User: The target is a transglycosylase SLT domain-containing protein from Oceanospirillaceae.

Target sequence: MSVSVQQIALSLRTTIEAALTRFNLPDSEAAVRLLLMIAAHESGGFMYCRQKGGPALGLFQMEPATYEFCRDYLARTGRFMAVPMNYPASRLVTDLILAAGMARVYLYTIPEPLPDADDLQGLAEYAKKYWNTEAGAATAEQYLKAFKQHVWGDEHESD

Starting minibinder: SEEEEIEETIEEITLYALARANSITIEEAEKKGMSHSEIVKRFVELFYEIQSELLEELEEALQ

Structure prediction before any mutation:
């Protein structure tokens, strides 16, 4: 089976929008672009990899501890009741709708507002600060590069 | 290893189902003009349907 990177990026955008709509999660272009940026970087350009030697799961590379934090948040607050909370973290590998939804839930728990959708540098810094965390090796520049390379593409920037 | 090959196949199936569901949904939307809500619903149905069918075939092949 052969699928181009651009086909995956367009399909993942649809997946993110579907998750936000289906789960009644806050939906904005900033959120969509941030999630695309995270997935593009974390999956190595949408290669859909498990973290080698580590616990992170799915296209967004969410750790099981982060997934459980989100489940506890939903249970404690009663927010976003359309999000299913009865699946194990391993479901994030194959259930891309759930994975996008839980990634959005996590971003919602962060008290700092999302940067503007057109502020790609700000979105990259946000991803580094809150998704990659202090222990991660990635830089904001790597998130930005992944987004420009795999989501926007040269044709988009040229046009 | 066999386990790594199976995991890679599961990932390939998932990405194929994603792309296939999106392609089918776009074709349908172009033919009959669908609302955003209709597009989302159709895409989600197709993704899970295509993925589950292929994963079931994989599981049967491994028995």
């Amino acid at each position: 089976m052969s699928v181009s990177v651009q086909q995956i990026a367009l399909s993942l955008r649809t997946t993110i929008e579907a998750a936000l709509t289906r789960f009644n999660l806050p939906d904005s272009e900033a959120a969509v672009r941030l999630l695309l940026m995270i997935a593009a970087h974390e999956s190595g350009g949408f290669m859909y990899c498990r973290q080698k030697g580590g616990p992170a799961l799915g296209l967004f590379q969410m750790e099981p501890a982060t997934y459980e934090f989100c489940r506890d948040y939903l249970a404690r607050t009663g927010r976003f009741m359309a999000v299913p909370m009865n699946y194990p973290a391993s479901r994030l590998v194959t259930d891309l709708i759930l994975a996008a939804g839980m990634a959005r839930v996590y971003l919602y728990t962060i008290p700092e507002p999302l940067p503007d959708a057109d502020d790609l540098q700000g979105l990259a810094e946000y991803a580094k600060k809150y998704w990659n965390t202090e222990a991660g090796a990635a830089t904001a520049e790597q998130y930005l590069k992944a987004f420009k390379q795999h989501v926007w593409g040269d044709e988009h920037e040229s046009d | 290893s066999e386990e790594e090959e199976i995991e890679e196949t599961i990932e390939e199936i998932t990405l194929y189902a994603l792309a296939r569901a999106n392609s089918i949904t776009i074709e349908e939307a172009e033919k009959k003009g669908m609302s955003h809500s209709e597009i989302v619903k159709r895409f989600v149905e197709l993704f899970y349907e295509i993925q589950s069918e292929l994963l079931e075939e994989l599981e049967e092949a491994l028995q």

However believable, the structures and binding effects discussed here are computed, not measured.

The first trial is F43W. What happens?

Reply: Phe43, on the binder's second helix, rests against target Thr14, Thr15 and Ala18. Tryptophan ranks worse, so the starting design remains the parent, the best design so far. The variant has no reliable pose, but its double ring may be too bulky to lie against this target helix.

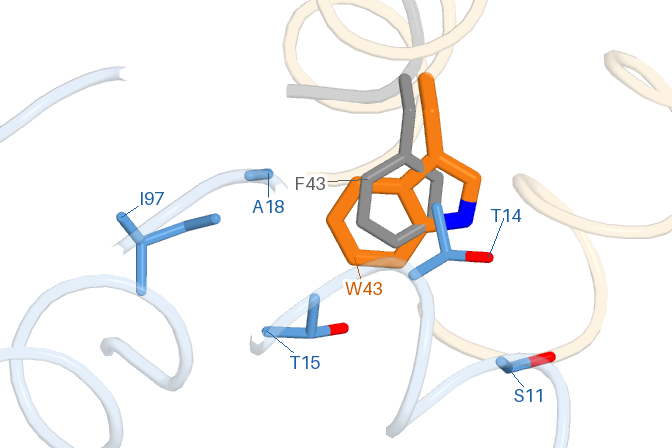
F43W beside target Thr14, Thr15 and Ala18, with the old side chain gray, the new one orange and target residues blue. Only one of the repeated predictions is pictured each time, with dashes for its possible hydrogen bonds; the text goes by what most predictions agree on, which may be fewer bonds.

User: What about F47M, one turn along?

Reply: Binder Phe47 packs against target Leu96. Methionine scores below the parent. It touches target Ile97 instead, while binder Leu15 loses target Ile8 and binder Val40 loses target Thr21. A flexible chain may seat the binder less well than a rigid ring.

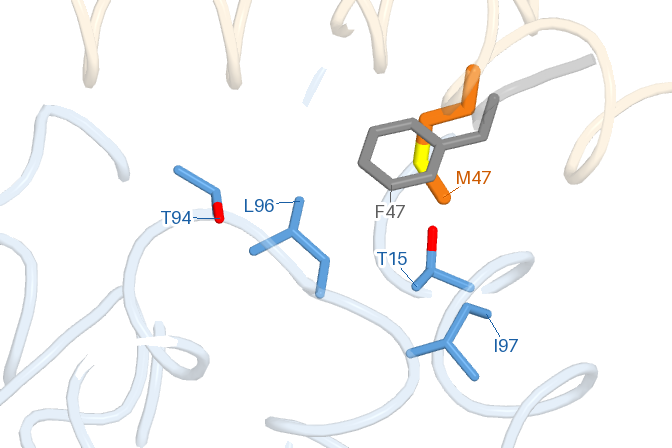
F47M with target Leu96 and Ile97.

User: And F47Y?

Reply: This adds a hydroxyl to the ring that meets target Leu96, and it is predicted to impair binding. Tyrosine touches target Leu96 and Ile97 and hydrogen-bonds to the backbone of Thr94 and Leu96. These added contacts don't explain the result, though stripping water from the hydroxyl may cost more than the bonds repay.

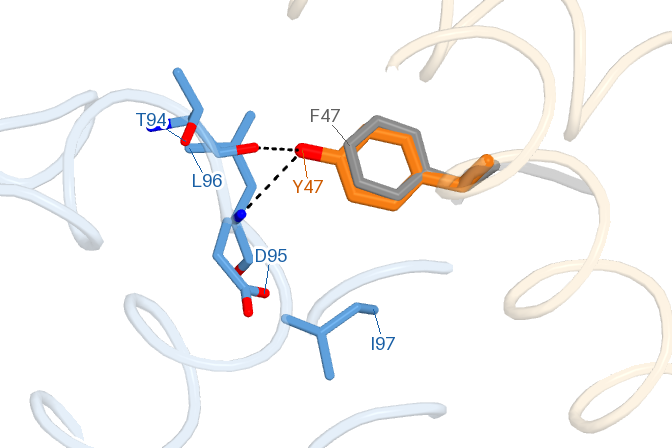
F47Y with target Thr94, Asp95, Leu96 and Ile97.

User: How does Q51D fare?

Reply: Gln51, on the binder's second helix, touches target Thr94 and hydrogen-bonds to its backbone. Aspartate ranks far worse and cannot be placed with confidence. It is shorter, charged and lacks the amide's hydrogen-bond donor, so it probably cannot make the same link.

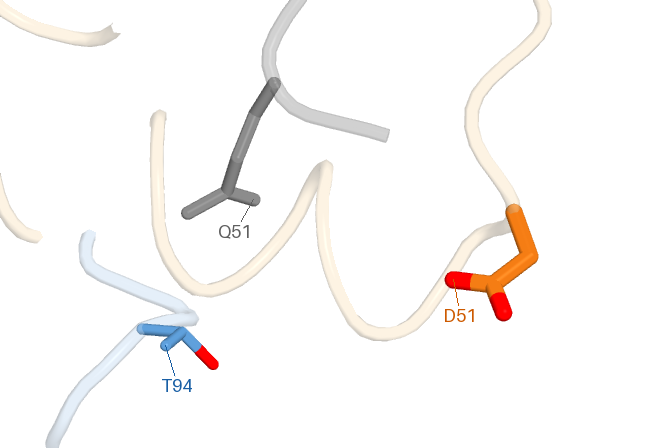
Q51D laid onto the parent's pose, beside target Thr94.

User: What does A19G do in the first helix?

Reply: The methyl group of binder Ala19 meets Val3, near the target's N-terminus. Removing it is computed to be strongly unfavorable, and no dependable pose emerges. Glycine gives up a nonpolar contact and probably also loosens the helix.

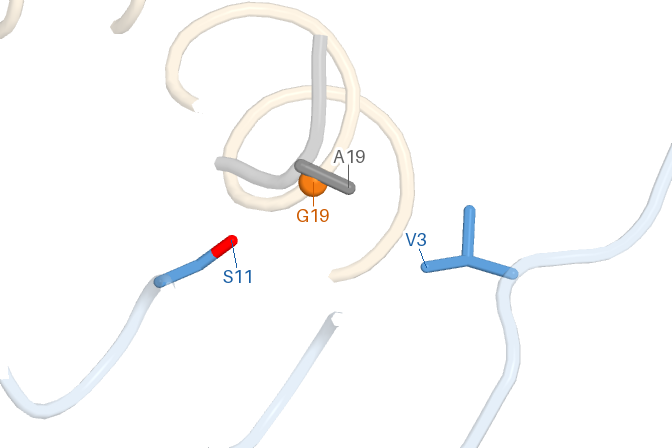
A19G near target Val3 and Ser11.

User: What comes of V40H?

Reply: Val40, on the binder's second helix, lies against target Ala18 and Thr21. Histidine is predicted to improve binding, and this design becomes the parent. His40 keeps both contacts, reaches target Glu17 and hydrogen-bonds to Thr21. Elsewhere, binder Glu11 gains target Arg50, and binder Val44 gains target Arg22. A polar ring likely suits this partly polar stretch of helix, offering a bond that valine's side chain cannot make.

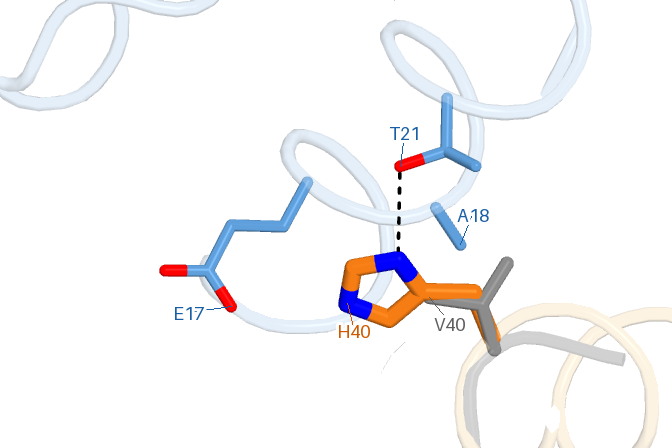
V40H with target Glu17, Ala18 and Thr21.

User: And T14Y on the binder?

Reply: In the parent, this first-helix threonine sits against target Thr94 and Leu96. Tyrosine scores far below it. The model finds no convincing placement, perhaps because a large ring overfills a space suited to a small side chain.

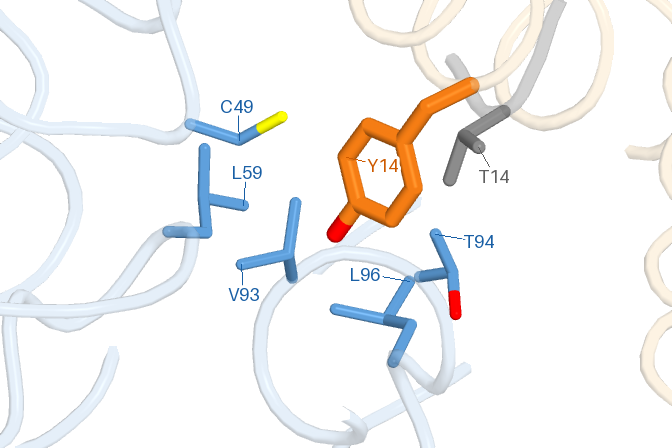
T14Y among target Cys49, Leu59, Thr94 and Leu96.

User: What happens with Q51K?

Reply: Binder Gln51 still hydrogen-bonds to the backbone of target Thr94. Lysine is predicted to impair binding severely. It also bonds to that backbone, so the contacts leave the drop unexplained. Taken with aspartate, it suggests that the site prefers a neutral amide to either charge.

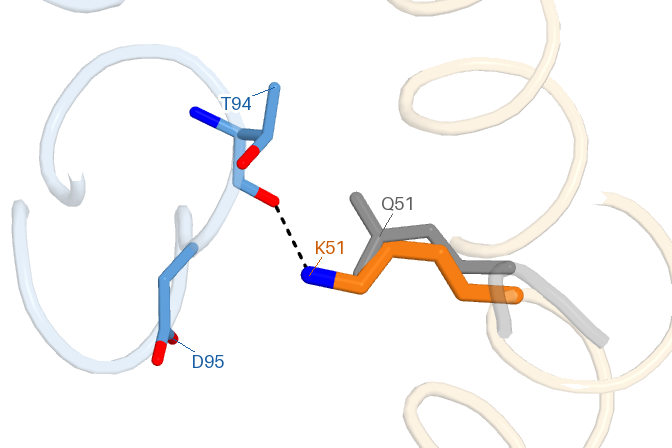
Q51K beside target Thr94 and Asp95.

User: How about L15G?

Reply: Leu15, on the binder's first helix, contacts target Ile8 and Cys49. The glycine variant ranks far worse, and its position on the target is uncertain. Lost hydrophobic packing and a more flexible helix could both contribute.

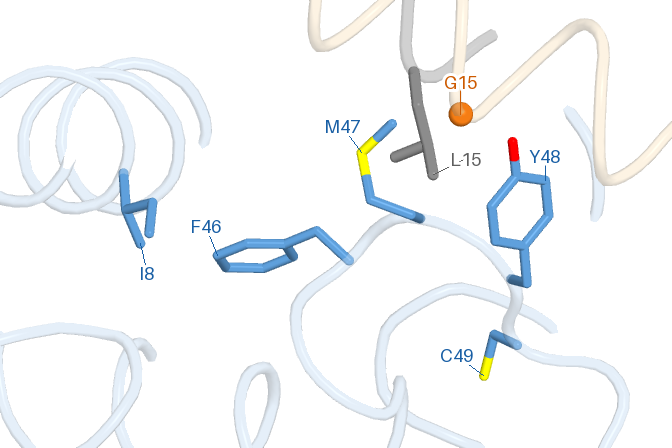
L15G with target Ile8, Tyr48 and Cys49.

User: What does the binder substitution Y48Q do?

Reply: This second-helix tyrosine lies against target Asp95 and Ile97 and hydrogen-bonds to Asp95. Glutamine is computed to be highly unfavorable, with no trustworthy pose. Although it can donate a hydrogen bond, it probably lacks the reach and broad packing surface needed here.

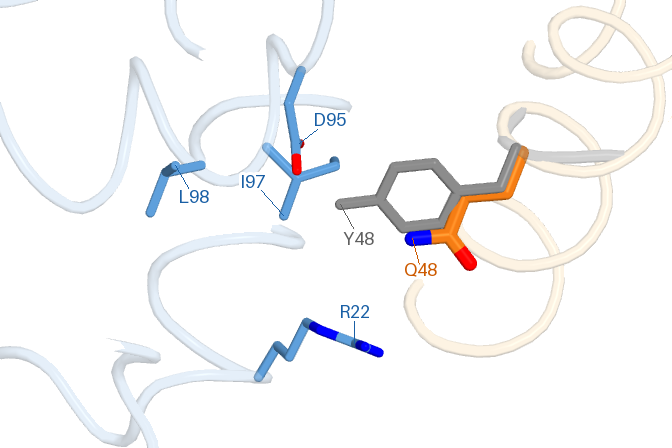
Y48Q laid onto the parent's pose, near target Arg22, Asp95 and Ile97.

User: Back at position 47, what about F47W?

Reply: The parent's Phe47 rests on target Leu96. Tryptophan scores far below it and yields no well-defined complex. The larger ring may not fit where the target's Asp95 loop meets the following helix.

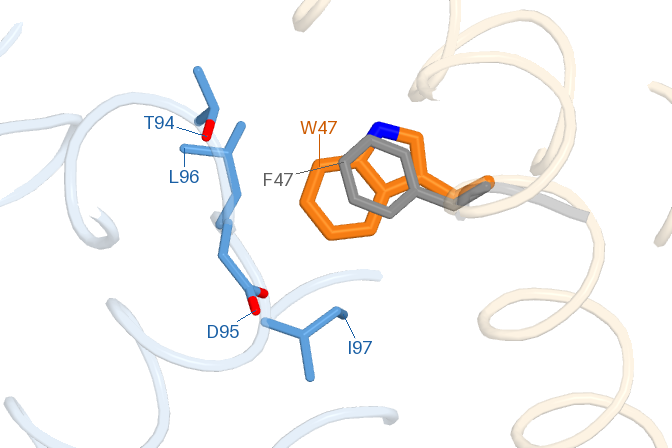
F47W with target Thr94, Asp95, Leu96 and Ile97.

User: How does F47M fare with His40 in place?

Reply: It again removes the ring from target Leu96, and this time it ranks far worse than the parent. Met47 shifts to target Ile97, and binder Gln51 gains packing against target Thr94. However, binder Leu18 loses target Thr15, and binder Asn22 and His40 lose their hydrogen bonds to target Thr14 and Thr21, respectively. The phenyl ring seems to help align both binder helices.

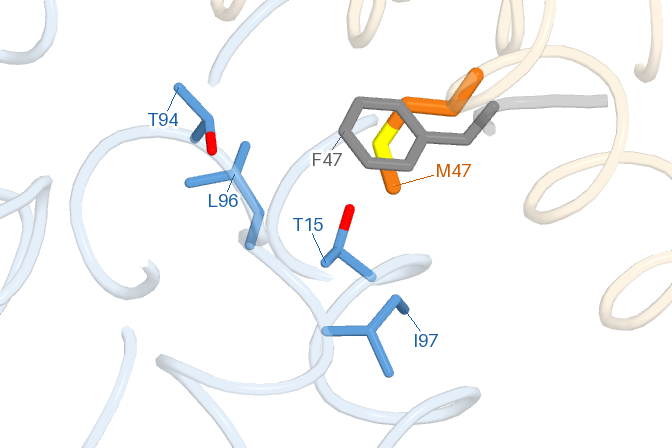
F47M near target Thr15, Thr94, Leu96 and Ile97.

User: What about N22H?

Reply: Asn22, on the binder's first helix, touches target Ser11 and hydrogen-bonds to target Thr14. Histidine scores above the parent and is carried forward. It keeps both interactions and adds packing against target Leu10 and Thr14, although binder His40 no longer packs against target Thr21. The likely benefit is a ring that covers more surface while preserving the polar link.

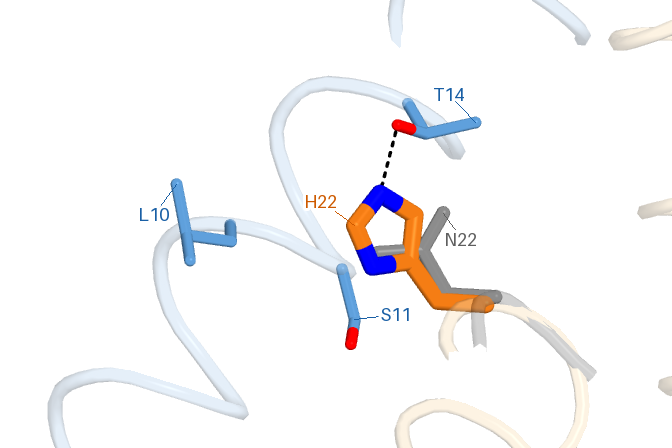
N22H with target Leu10, Ser11 and Thr14.

User: And E11D?

Reply: Glu11, on the binder's first helix, meets the target loop at Cys49 and Arg50 and bonds to the Arg50 backbone. Aspartate ranks about the same, so Glu11 stays. Asp11 touches target Tyr48, Cys49 and Arg50, bonds to the backbone of the latter two and forms a salt bridge with Arg50. The richer contacts bring no clear gain, possibly because water competes for these polar groups.

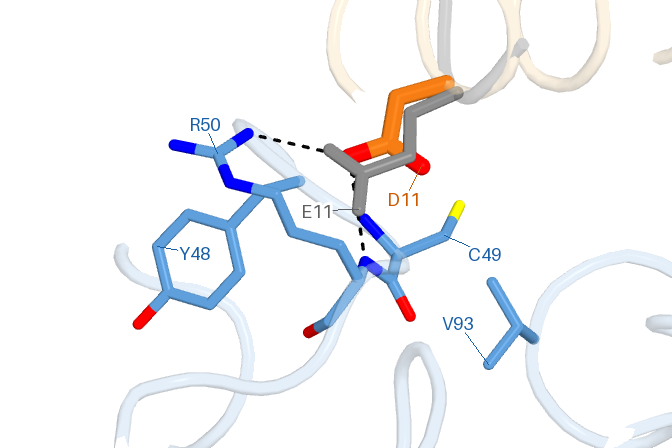
E11D beside target Tyr48, Cys49 and Arg50.

User: What is the effect of L18M?

Reply: Leu18, on the binder's first helix, sits among target Ser11, Thr15 and Leu96. Methionine is computed to be favorable and joins the two histidines in the parent. It keeps target Ser11 and Leu96 and trades Thr15 for Ile8 and Leu12, while binder Leu15 loses target Ile8. The longer, unbranched chain appears to reach further into a hydrophobic patch.

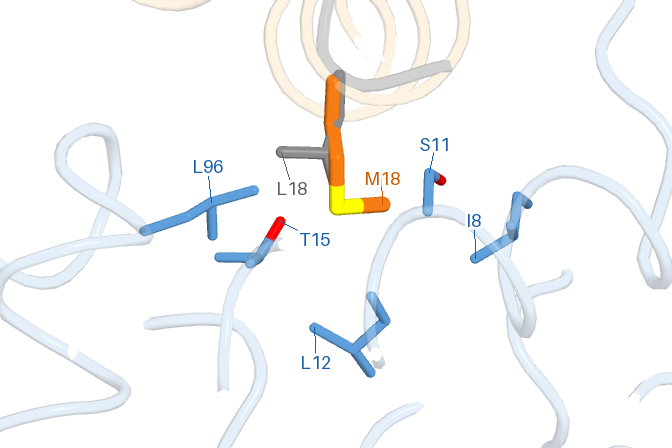
L18M among target Ile8, Ser11, Leu12, Thr15 and Leu96.

User: How does V44I compare?

Reply: Val44, on the binder's second helix, contacts target Arg22 and Ile97. Isoleucine scores roughly level with the parent and is not kept. It retains both contacts and adds target Ala18, so there seems to be room for an extra carbon but little reward for it.

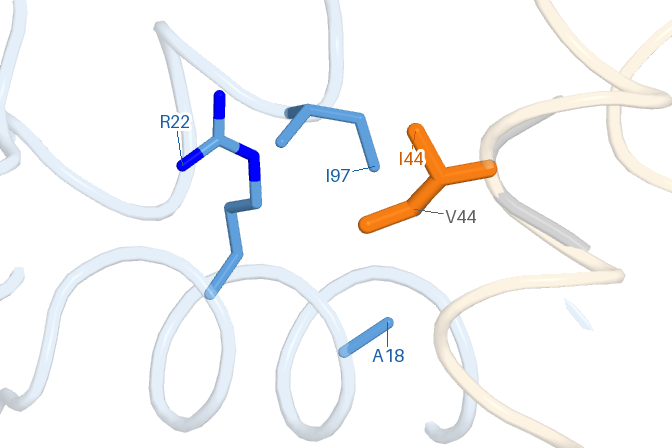
V44I with target Ala18, Arg22 and Ile97.

User: What about L15V?

Reply: Binder Leu15 now lies against target Tyr48 and Leu59. Valine is predicted to leave binding essentially unchanged, and leucine stays. Val15 keeps target Tyr48 and exchanges Leu59 for Ile8. Given the glycine result, this position appears to need a hydrophobic side chain while allowing some latitude in shape.

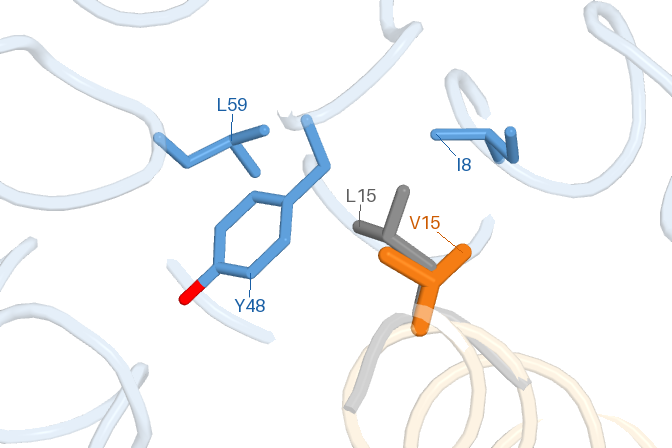
L15V near target Ile8, Tyr48 and Leu59.

User: What happens with H22L?

Reply: In this parent, His22 touches target Ser11 and Thr14 and hydrogen-bonds to the latter. Leucine ranks far worse. It packs against target Leu10, Ser11 and Thr14, and binder Glu11 gains a bond to the backbone of target Cys49, but the bond to Thr14 is gone. Asparagine and histidine both make that bond, which suggests that packing alone is not enough here.

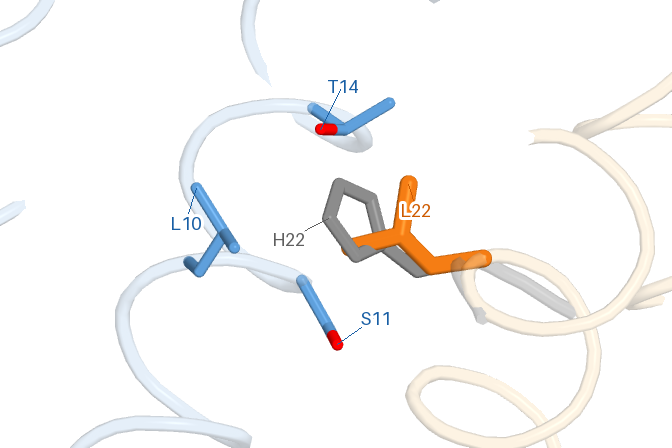
H22L beside target Leu10, Ser11 and Thr14.

User: And Y48M on the binder?

Reply: The parent's Tyr48 still bonds to target Asp95 and lies against Asp95 and Ile97. Methionine is predicted to impair binding. It makes no lasting contact with the target, though binder Leu15 regains target Ile8. Like glutamine, it probably cannot replace a rigid ring that holds a hydroxyl out toward the aspartate.

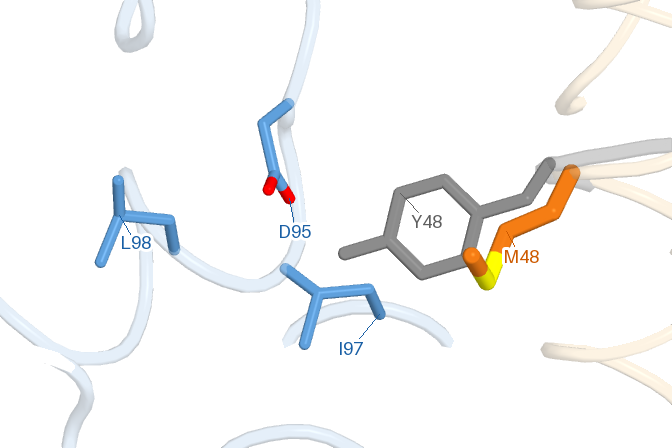
Y48M with target Asp95, Ile97 and Leu98.

User: Which design is best overall?

Reply: The one carrying L18M+N22H+V40H. It ranks far better than the starting design, and its interface is predicted with confidence.

Final sequence: SEEEEIEETIEEITLYAMARAHSITIEEAEKKGMSHSEIHKRFVELFYEIQSELLEELEEALQ

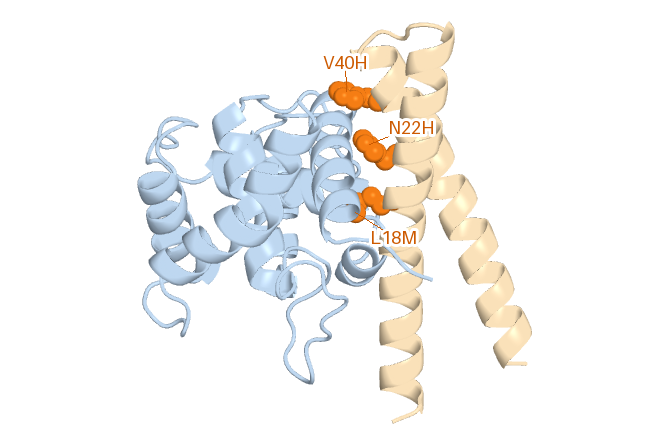
The whole final complex, with the target pale blue, the binder pale orange and the side chains changed by L18M+N22H+V40H as orange spheres.

User: What does this target want from a binder?

Reply: The predictions favor two helices that combine hydrophobic packing with well-placed hydrogen bonds. Around target Leu96, they favor phenylalanine at binder position 47 and methionine at 18, which also reaches target Ile8 and Leu12. Along the target helix bearing Thr14 and Thr21, they favor histidines at binder positions 22 and 40, each able to pack and to bond to a threonine. Binder Tyr48 and Gln51 supply the links to target Asp95 and the Thr94 backbone.

There is some freedom elsewhere on the binder: leucine or valine at 15, valine or isoleucine at 44, and either acidic residue at 11. The predictions argue against glycine at 15 or 19, tyrosine at 14, tryptophan at 43, and methionine, tyrosine or tryptophan at 47. They also disfavor giving up the hydrogen bond at 22, replacing the tyrosine at 48 with a flexible chain, or putting a charge at 51.